# Refining a minibinder against an Alteribacter phosphotransferase B domain protein

The target is a sporulation initiation phosphotransferase B C-terminal domain-containing protein from Alteribacter.

Target sequence: MNWSVVFVTKEWEPVDLLRHYRHDWLNQMQLIKGNLALGKIERVETLLEDIIIQSKNEAKLSNMEGKTLAEKLLTFNWEPHDFHLNFEVISEPSGFSRNEPAILKVSERLFAWFDRQCQTGADNHLLFVINSDNGKPVIEFDFQGKLNLDAFSIEEIEQMSAGLPNVYMKEVELGNHECFIRIHFSD

Starting binder sequence: MLTEFEREFVREEGRELKKFSPEERERLLELLVEVMKLMRDEGMSDEEVGEKVREIVREAMKRLQ

The two are predicted to dock like this:
């Protein structure tokens, strides 16, 4: 009926999109202004480079098949998480929409895992990379920050593909300050 | 309001950003101009600001290849 009911299903109204866009702009400007005031010009240079690169990646993502994944990635940071998500589209795989349900499921499991394992308050960043290998999807997770790990943490990650057909976790590298995961999808 | 320096910068760097859609290019140029104003508020000269921002754009374009 009203906006609050639609929001519970994670569907965004146009006014919410505009509010979040303006909020993101203000946050970027405040971060740049703060670093300039502290004399951290190299940090400002890095921030601007990343904003420009991210603008191109957002355009690539918006043009891809797989609208549900695109919407999730584009709106991820609008909800509270213990890490900041960035994404990169290196190469668009053919037939991406065919694998989208599996990509979504494993990604949601991993996003939830990172939210559980991140140290709150640390500078946590996750890069979600979309690529292809022989036309088939390859998804990479590249985390930098601080993680609370135990003896079962790597096994938990390896189980994120459980029950998903044609999903292959090819590489898992895990440490207290970094995590790299590469996942292949096949026919 | 754009200064003459800012107008010339927008014209020159708009060429570098032509592979972006017109809408994205406009947003990026607005961002860059606002950052140039902040740099000048911190005491950087127009020459220093132009050089720094132009270098940033070129580095970003190289990373996008």

Every structure and outcome here is a computational prediction, with no laboratory measurement behind it.

## 1. S21P and E59K

With S21P in a binder loop and E59K in helix 3, the modelled interface improves greatly. The starting design cannot be placed reliably on the target, whereas this mutant rests Pro21 against target Ala59 and Lys59 against target Glu49. Proline may stiffen the loop, and lysine removes a negative charge near an acidic surface, but their contributions cannot be separated. The mutant becomes the current lead.

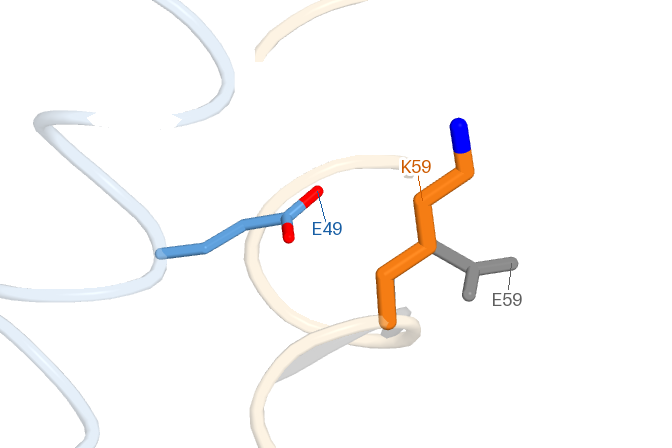
E59K beside target Glu49, with the old side chain gray, the new one orange and target residues blue. Here and below, any dashes link polar atoms that lie close in one sampled model; the text follows the consensus of the predictions, so the two can differ.

## 2. L28I and M39W

These helix 2 replacements make the modelled interface deteriorate sharply. In the current lead, Leu28 lies against target Ile52 and Ser55, and Met39 against target Leu36; the mutant has no dependable placement. Isoleucine branches nearer the backbone and tryptophan is much bulkier than methionine, so either could spoil the fit.

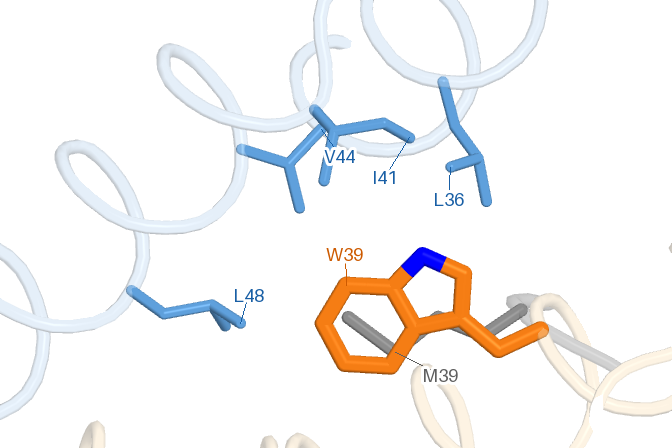
M39W with target Leu36, Ile41, Val44 and Leu48.

## 3. E24K, L38A and V57L

A large deterioration follows E24K and L38A in helix 2 with V57L in helix 3, and the binding mode becomes uncertain. Before the change, Glu24 hydrogen-bonds to target Ser55 despite the nearby negative charge of target Glu58. Leu38 meets target Lys33, and Val57 grazes target Ile52. Lysine should relieve the repulsion, but losing the hydrogen bond or the leucine's packing may cost more.

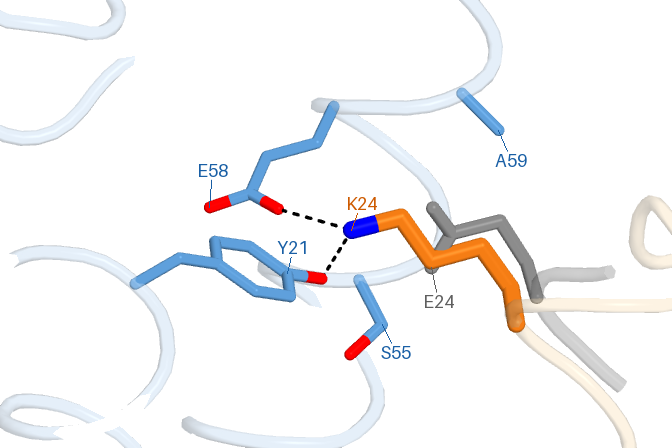
E24K with target Tyr21, Ser55, Glu58 and Ala59.

## 4. K19T, P21F and E42W

Combining the loop replacements K19T and P21F with E42W in helix 2 makes the modelled interface deteriorate. Thr19 keeps the backbone hydrogen bond to target Lys56 and adds a side-chain one. Phe21 reaches beyond target Ala59 to Asn63. Trp42 retains contact with target Leu36, hydrogen-bonds to its backbone and extends to Gly39 and Ile41.

Binder Arg63 also gains packing against target Glu49, but binder Glu24 and Leu28 lose their contacts with target Ser55. Local gains can evidently accompany an overall loss.

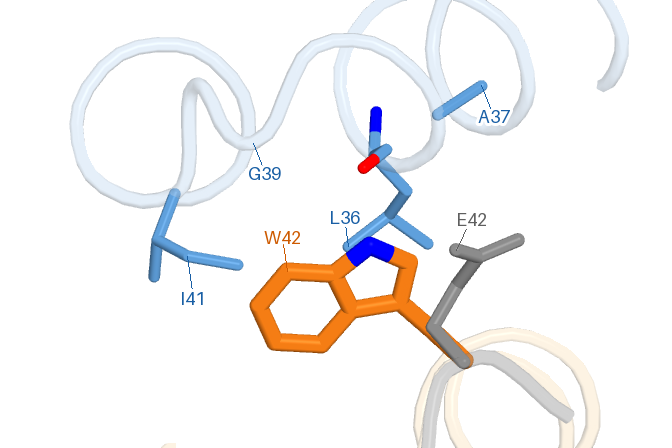
E42W with target Leu36, Ala37, Gly39 and Ile41.

## 5. E24A and R27I

The modelled interface deteriorates when helix 2 receives E24A and R27I. Ala24 only brushes target Ser55, to which glutamate hydrogen-bonds, and binder Leu28 loses contact with the same serine. Ile27 trades arginine's salt bridge with target Glu58 for packing against target Tyr21. The new hydrophobic contact probably does not repay the polar ones given up.

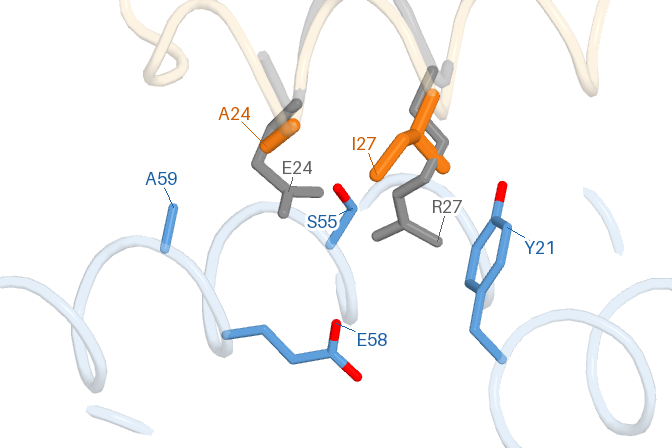
R27I and E24A with target Tyr21, Ser55, Glu58 and Ala59.

## 6. L28M, E42A and R63Y

L28M and E42A in helix 2, joined by R63Y in helix 3, bring a severe deterioration and leave no credible placement. The original Leu28 contacts target Ile52 and Ser55, and Glu42 contacts target Leu36. Arg63 lies against target Ile53 and forms salt bridges with Glu49 and Asp50. Tyrosine cannot supply that charge, a plausible cause, though the other replacements may contribute.

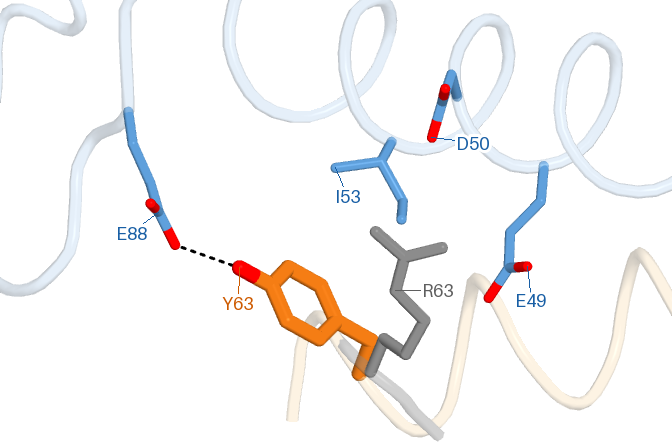
R63Y with target Glu49, Asp50, Ile53 and Glu88.

## 7. L38V, I56N and V57Y

For L38V in helix 2 with I56N and V57Y in helix 3, the modelled interface deteriorates heavily, and the binder's position becomes unreliable. Valine shortens the side chain facing target Lys33, while tyrosine enlarges the one skimming target Ile52. Asparagine puts a polar group where Ile56 fits against target Glu45, Leu48 and Glu49. Any of these could disturb the packing.

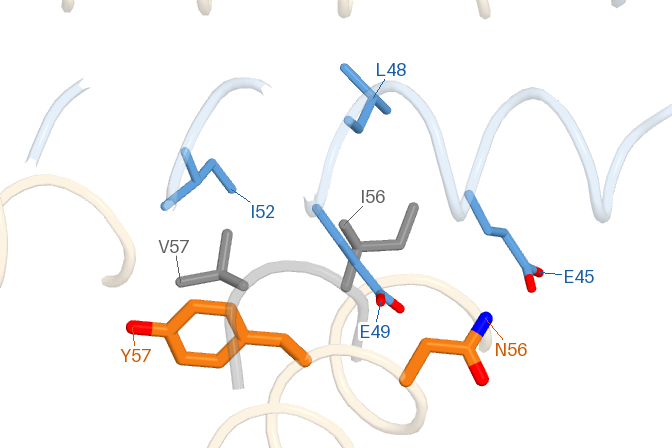
I56N and V57Y, overlaid on the earlier design's pose, with target Glu45, Leu48, Glu49 and Ile52.

## 8. K52F

On its own, K52F in helix 3 causes the modelled interface to deteriorate drastically. Lys52 forms a salt bridge with target Glu45, and with phenylalanine there the prediction settles on no trustworthy arrangement. This suggests that the charge pair matters, although the rigid ring may also fit poorly.

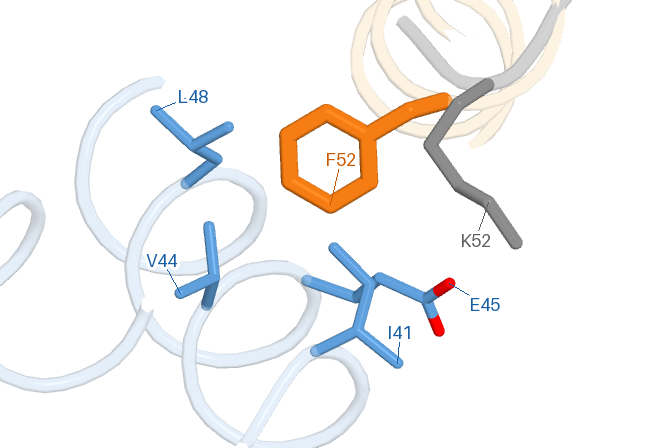
K52F, overlaid on the earlier design's pose, with target Ile41, Val44, Glu45 and Leu48.

## 9. V57L

Tested alone, the helix 3 replacement V57L makes the modelled interface deteriorate. Leucine presses against target Ile52, which valine scarcely reaches, but binder Ala60 loses contact with target Glu49. The larger side chain may nudge the helix out of place, which would also fit the losses in mutants 3 and 7.

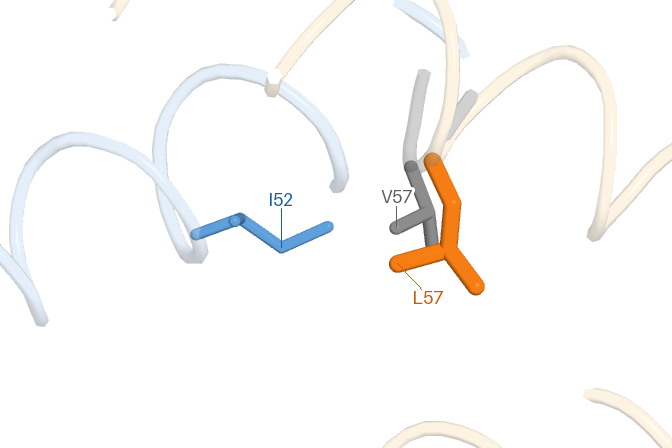
V57L beside target Ile52.

## 10. E24P, M39Q and K52A

The modelled interface deteriorates steeply with E24P and M39Q in helix 2 and K52A in helix 3. No convincing placement remains. Proline cannot reproduce the hydrogen bond to target Ser55, glutamine is more polar than the methionine against target Leu36, and alanine cannot form the salt bridge with target Glu45. The last echoes mutant 8, but the causes are entangled here.

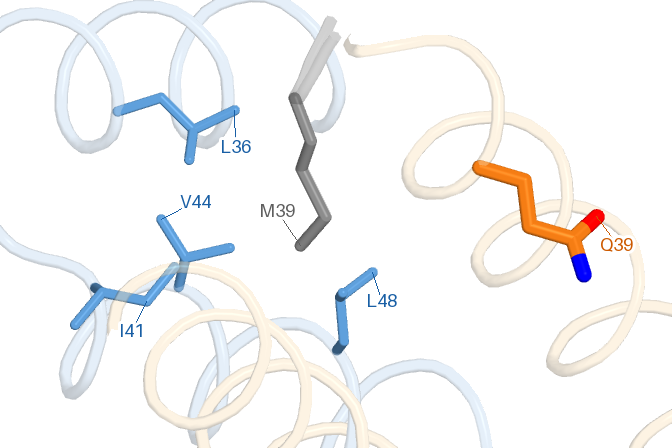
M39Q, overlaid on the earlier design's pose, with target Leu36, Ile41, Val44 and Leu48.

## 11. K19S

With the loop replacement K19S, the modelled interface improves. Ser19 preserves the backbone hydrogen bond to target Lys56 and adds another through its hydroxyl. That bond, and the removal of a positive charge near a lysine, probably explain the gain. Threonine makes the same bonds in mutant 4, where the accompanying replacements may mask a benefit. This mutant is now the current lead.

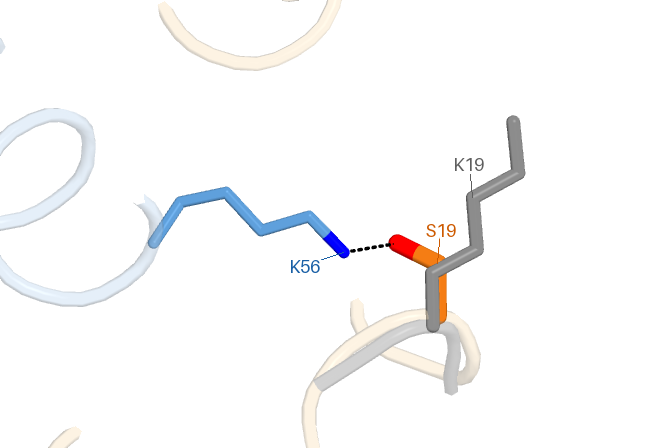
K19S beside target Lys56.

## 12. E13F, P21S and K59E

Adding E13F in helix 1 while reverting P21S in the loop and K59E in helix 3 makes the modelled interface deteriorate greatly. Neither residue at position 13 touches the target consistently. Ser21 loses proline's contact with target Ala59, and Glu59 still lies against target Glu49, now pairing two acids. The result supports the value of mutant 1's replacements without showing which matters more.

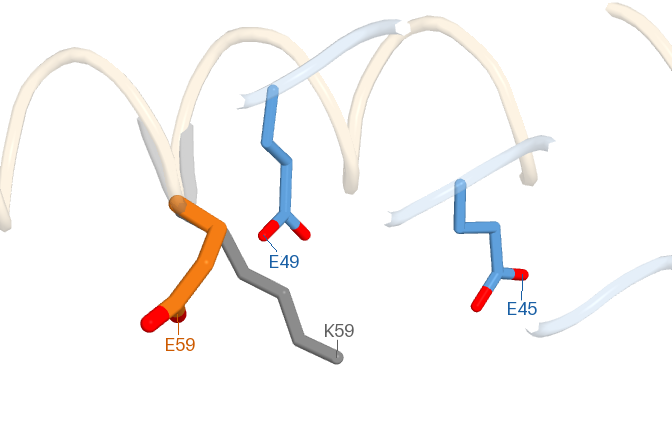
K59E with target Glu45 and Glu49.

## 13. L38M, K52R and I56V

L38M in helix 2, together with K52R and I56V in helix 3, improves the modelled interface. Met38 keeps leucine's contact with target Lys33 and also reaches Met29 and Leu36. Arg52 preserves the salt bridge with target Glu45, while its packing shifts from that residue to Ile41. Val56, like isoleucine, meets target Glu45, Leu48 and Glu49.

Each replacement conserves the chemistry of its position, and together they seem to refine the fit. All three pass into the current lead.

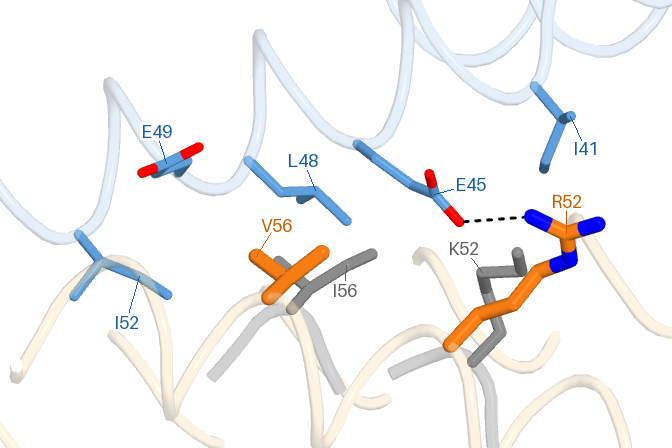
I56V and K52R with target Ile41, Glu45, Leu48, Glu49 and Ile52.

## 14. F20D, R27V and V56W

A major deterioration accompanies F20D in the loop, R27V in helix 2 and V56W in helix 3. Asp20 gives up phenylalanine's contact with target Ser55, but reaches Ala59 and forms a salt bridge with Lys56. Val27 hardly meets target Tyr21, which arginine both lies against and hydrogen-bonds to in the current lead. Trp56 keeps target Glu45 and Leu48 but exchanges Glu49 for Ile41 and Val44.

Binder Val57, Lys59 and Met61 gain contacts, yet binder Ser19 and Glu24 lose their hydrogen bonds to target Lys56 and Ser55. Such scattered changes suggest that the binder sits differently.

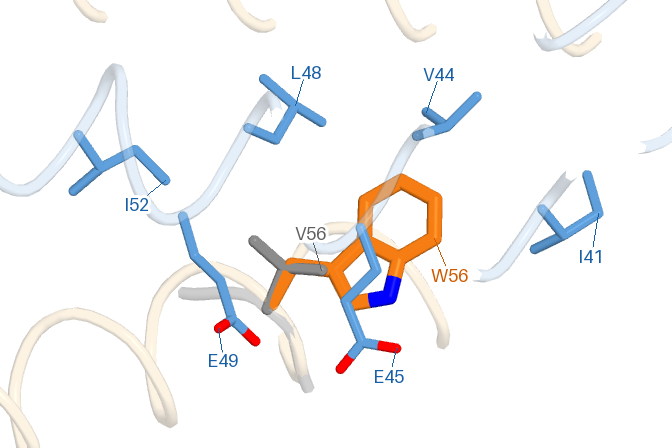
V56W with target Ile41, Val44, Glu45, Leu48, Glu49 and Ile52.

## 15. M44F

The loop replacement M44F leaves the modelled interface about as good as before. Phenylalanine settles against target Ile41, which methionine only skims, but this added contact brings no clear benefit. The current lead keeps Met44.

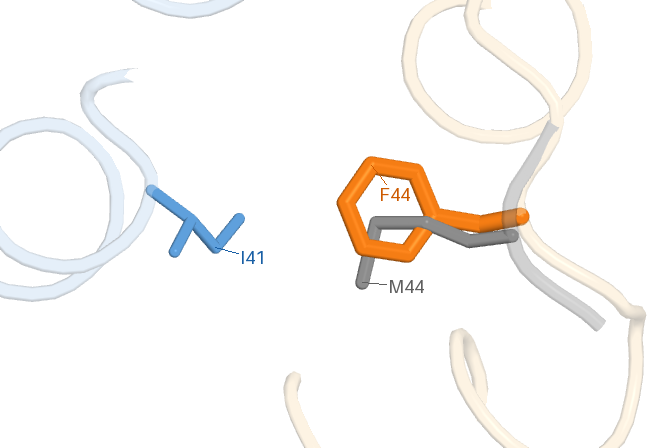
M44F beside target Ile41.

## 16. L31S

With L31S in helix 2, the modelled interface holds roughly steady. Serine exchanges leucine's packing against target Met29 and Ile51 for a hydrogen bond to Trp25. Binder Glu24, Val35 and Val57 gain contacts with target Ala59, Met29 and Ile52, respectively, while binder Arg63 loses its salt bridge with target Asp50. These changes appear to cancel, and Leu31 stays.

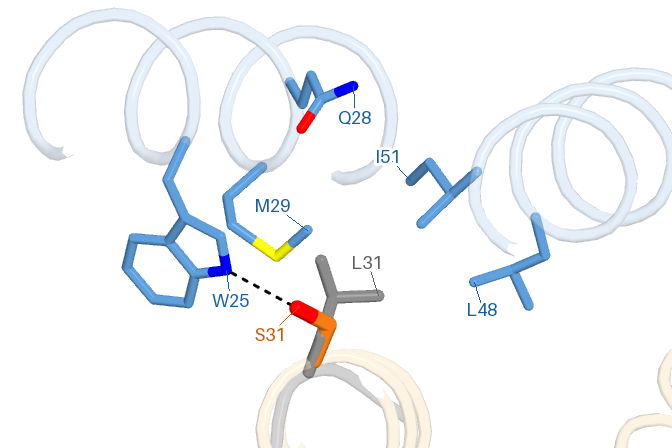
L31S with target Trp25, Gln28, Met29, Leu48 and Ile51.

## 17. R27K, V35I and R52I

R27K and V35I in helix 2, combined with R52I in helix 3, make the modelled interface deteriorate. Lys27 fails to keep arginine's hold on target Tyr21. Ile35 adds target Met29 to valine's contacts with Ile32 and Leu48. Binder Ile52 touches target Glu45 but loses the salt bridge and the contact with target Ile41.

Binder Glu24 also swaps its hydrogen bond to target Ser55 for packing against Ala59, and binder Met38 leaves target Leu36. The lost polar contacts probably outweigh the added packing.

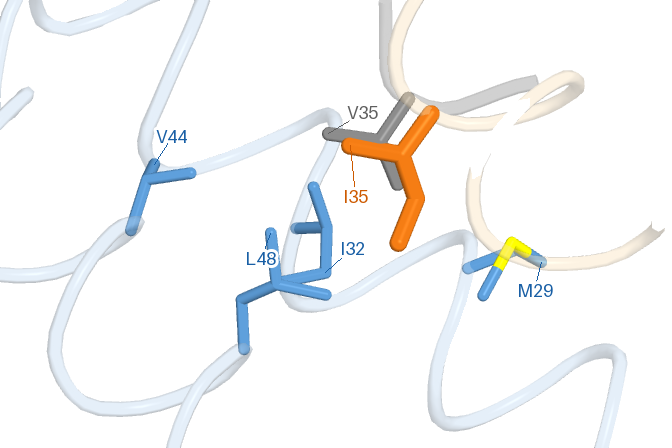
V35I with target Met29, Ile32, Val44 and Leu48.

## The final design and what the target favors

The best design is mutant 13, carrying K19S, S21P, L38M, K52R, I56V and E59K. Its interface is confidently predicted and greatly improved over the start.

Final binder sequence: MLTEFEREFVREEGRELKSFPPEERERLLELLVEVMKMMRDEGMSDEEVGERVREVVRKAMKRLQ

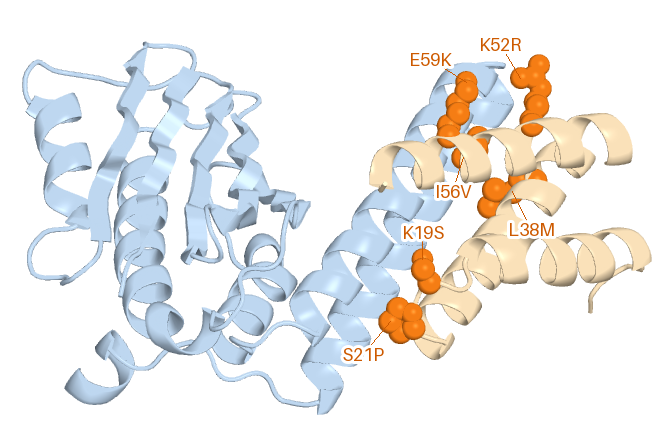
The final complex, with the target pale blue, the binder pale orange and side chains that differ from the start as orange spheres.

The predictions favor positive charge on binder helix 3, facing the target's acidic patch: Arg or Lys at 52 for Glu45, Lys59 beside Glu49, and Arg63 for Glu49 and Asp50. Position 52 has the clearest evidence, since every mutant lacking its charge fares worse.

Packing appears to suit moderately sized hydrophobic side chains. Binder Leu28, Val35, Met38, Met39 and Val56 cover target Met29, Ile32, Leu36, Leu48 and Ile52, while binder Leu64 meets target Ile53 and Lys56. Positions 31 and 44 each tolerate the alternative tried.

In the loop, the predictions favor Ser19 hydrogen-bonding to target Lys56, with Phe20 and Pro21 resting on target Ser55, Lys56 and Ala59. Nearby, binder Glu24 and Arg27 provide hydrogen bonds to target Ser55 and Tyr21, though most of these preferences rest on combined replacements.

The predictions argue against enlarging binder Val57, making position 56 polar or very bulky, and giving up established salt bridges or hydrogen bonds for extra hydrophobic contact.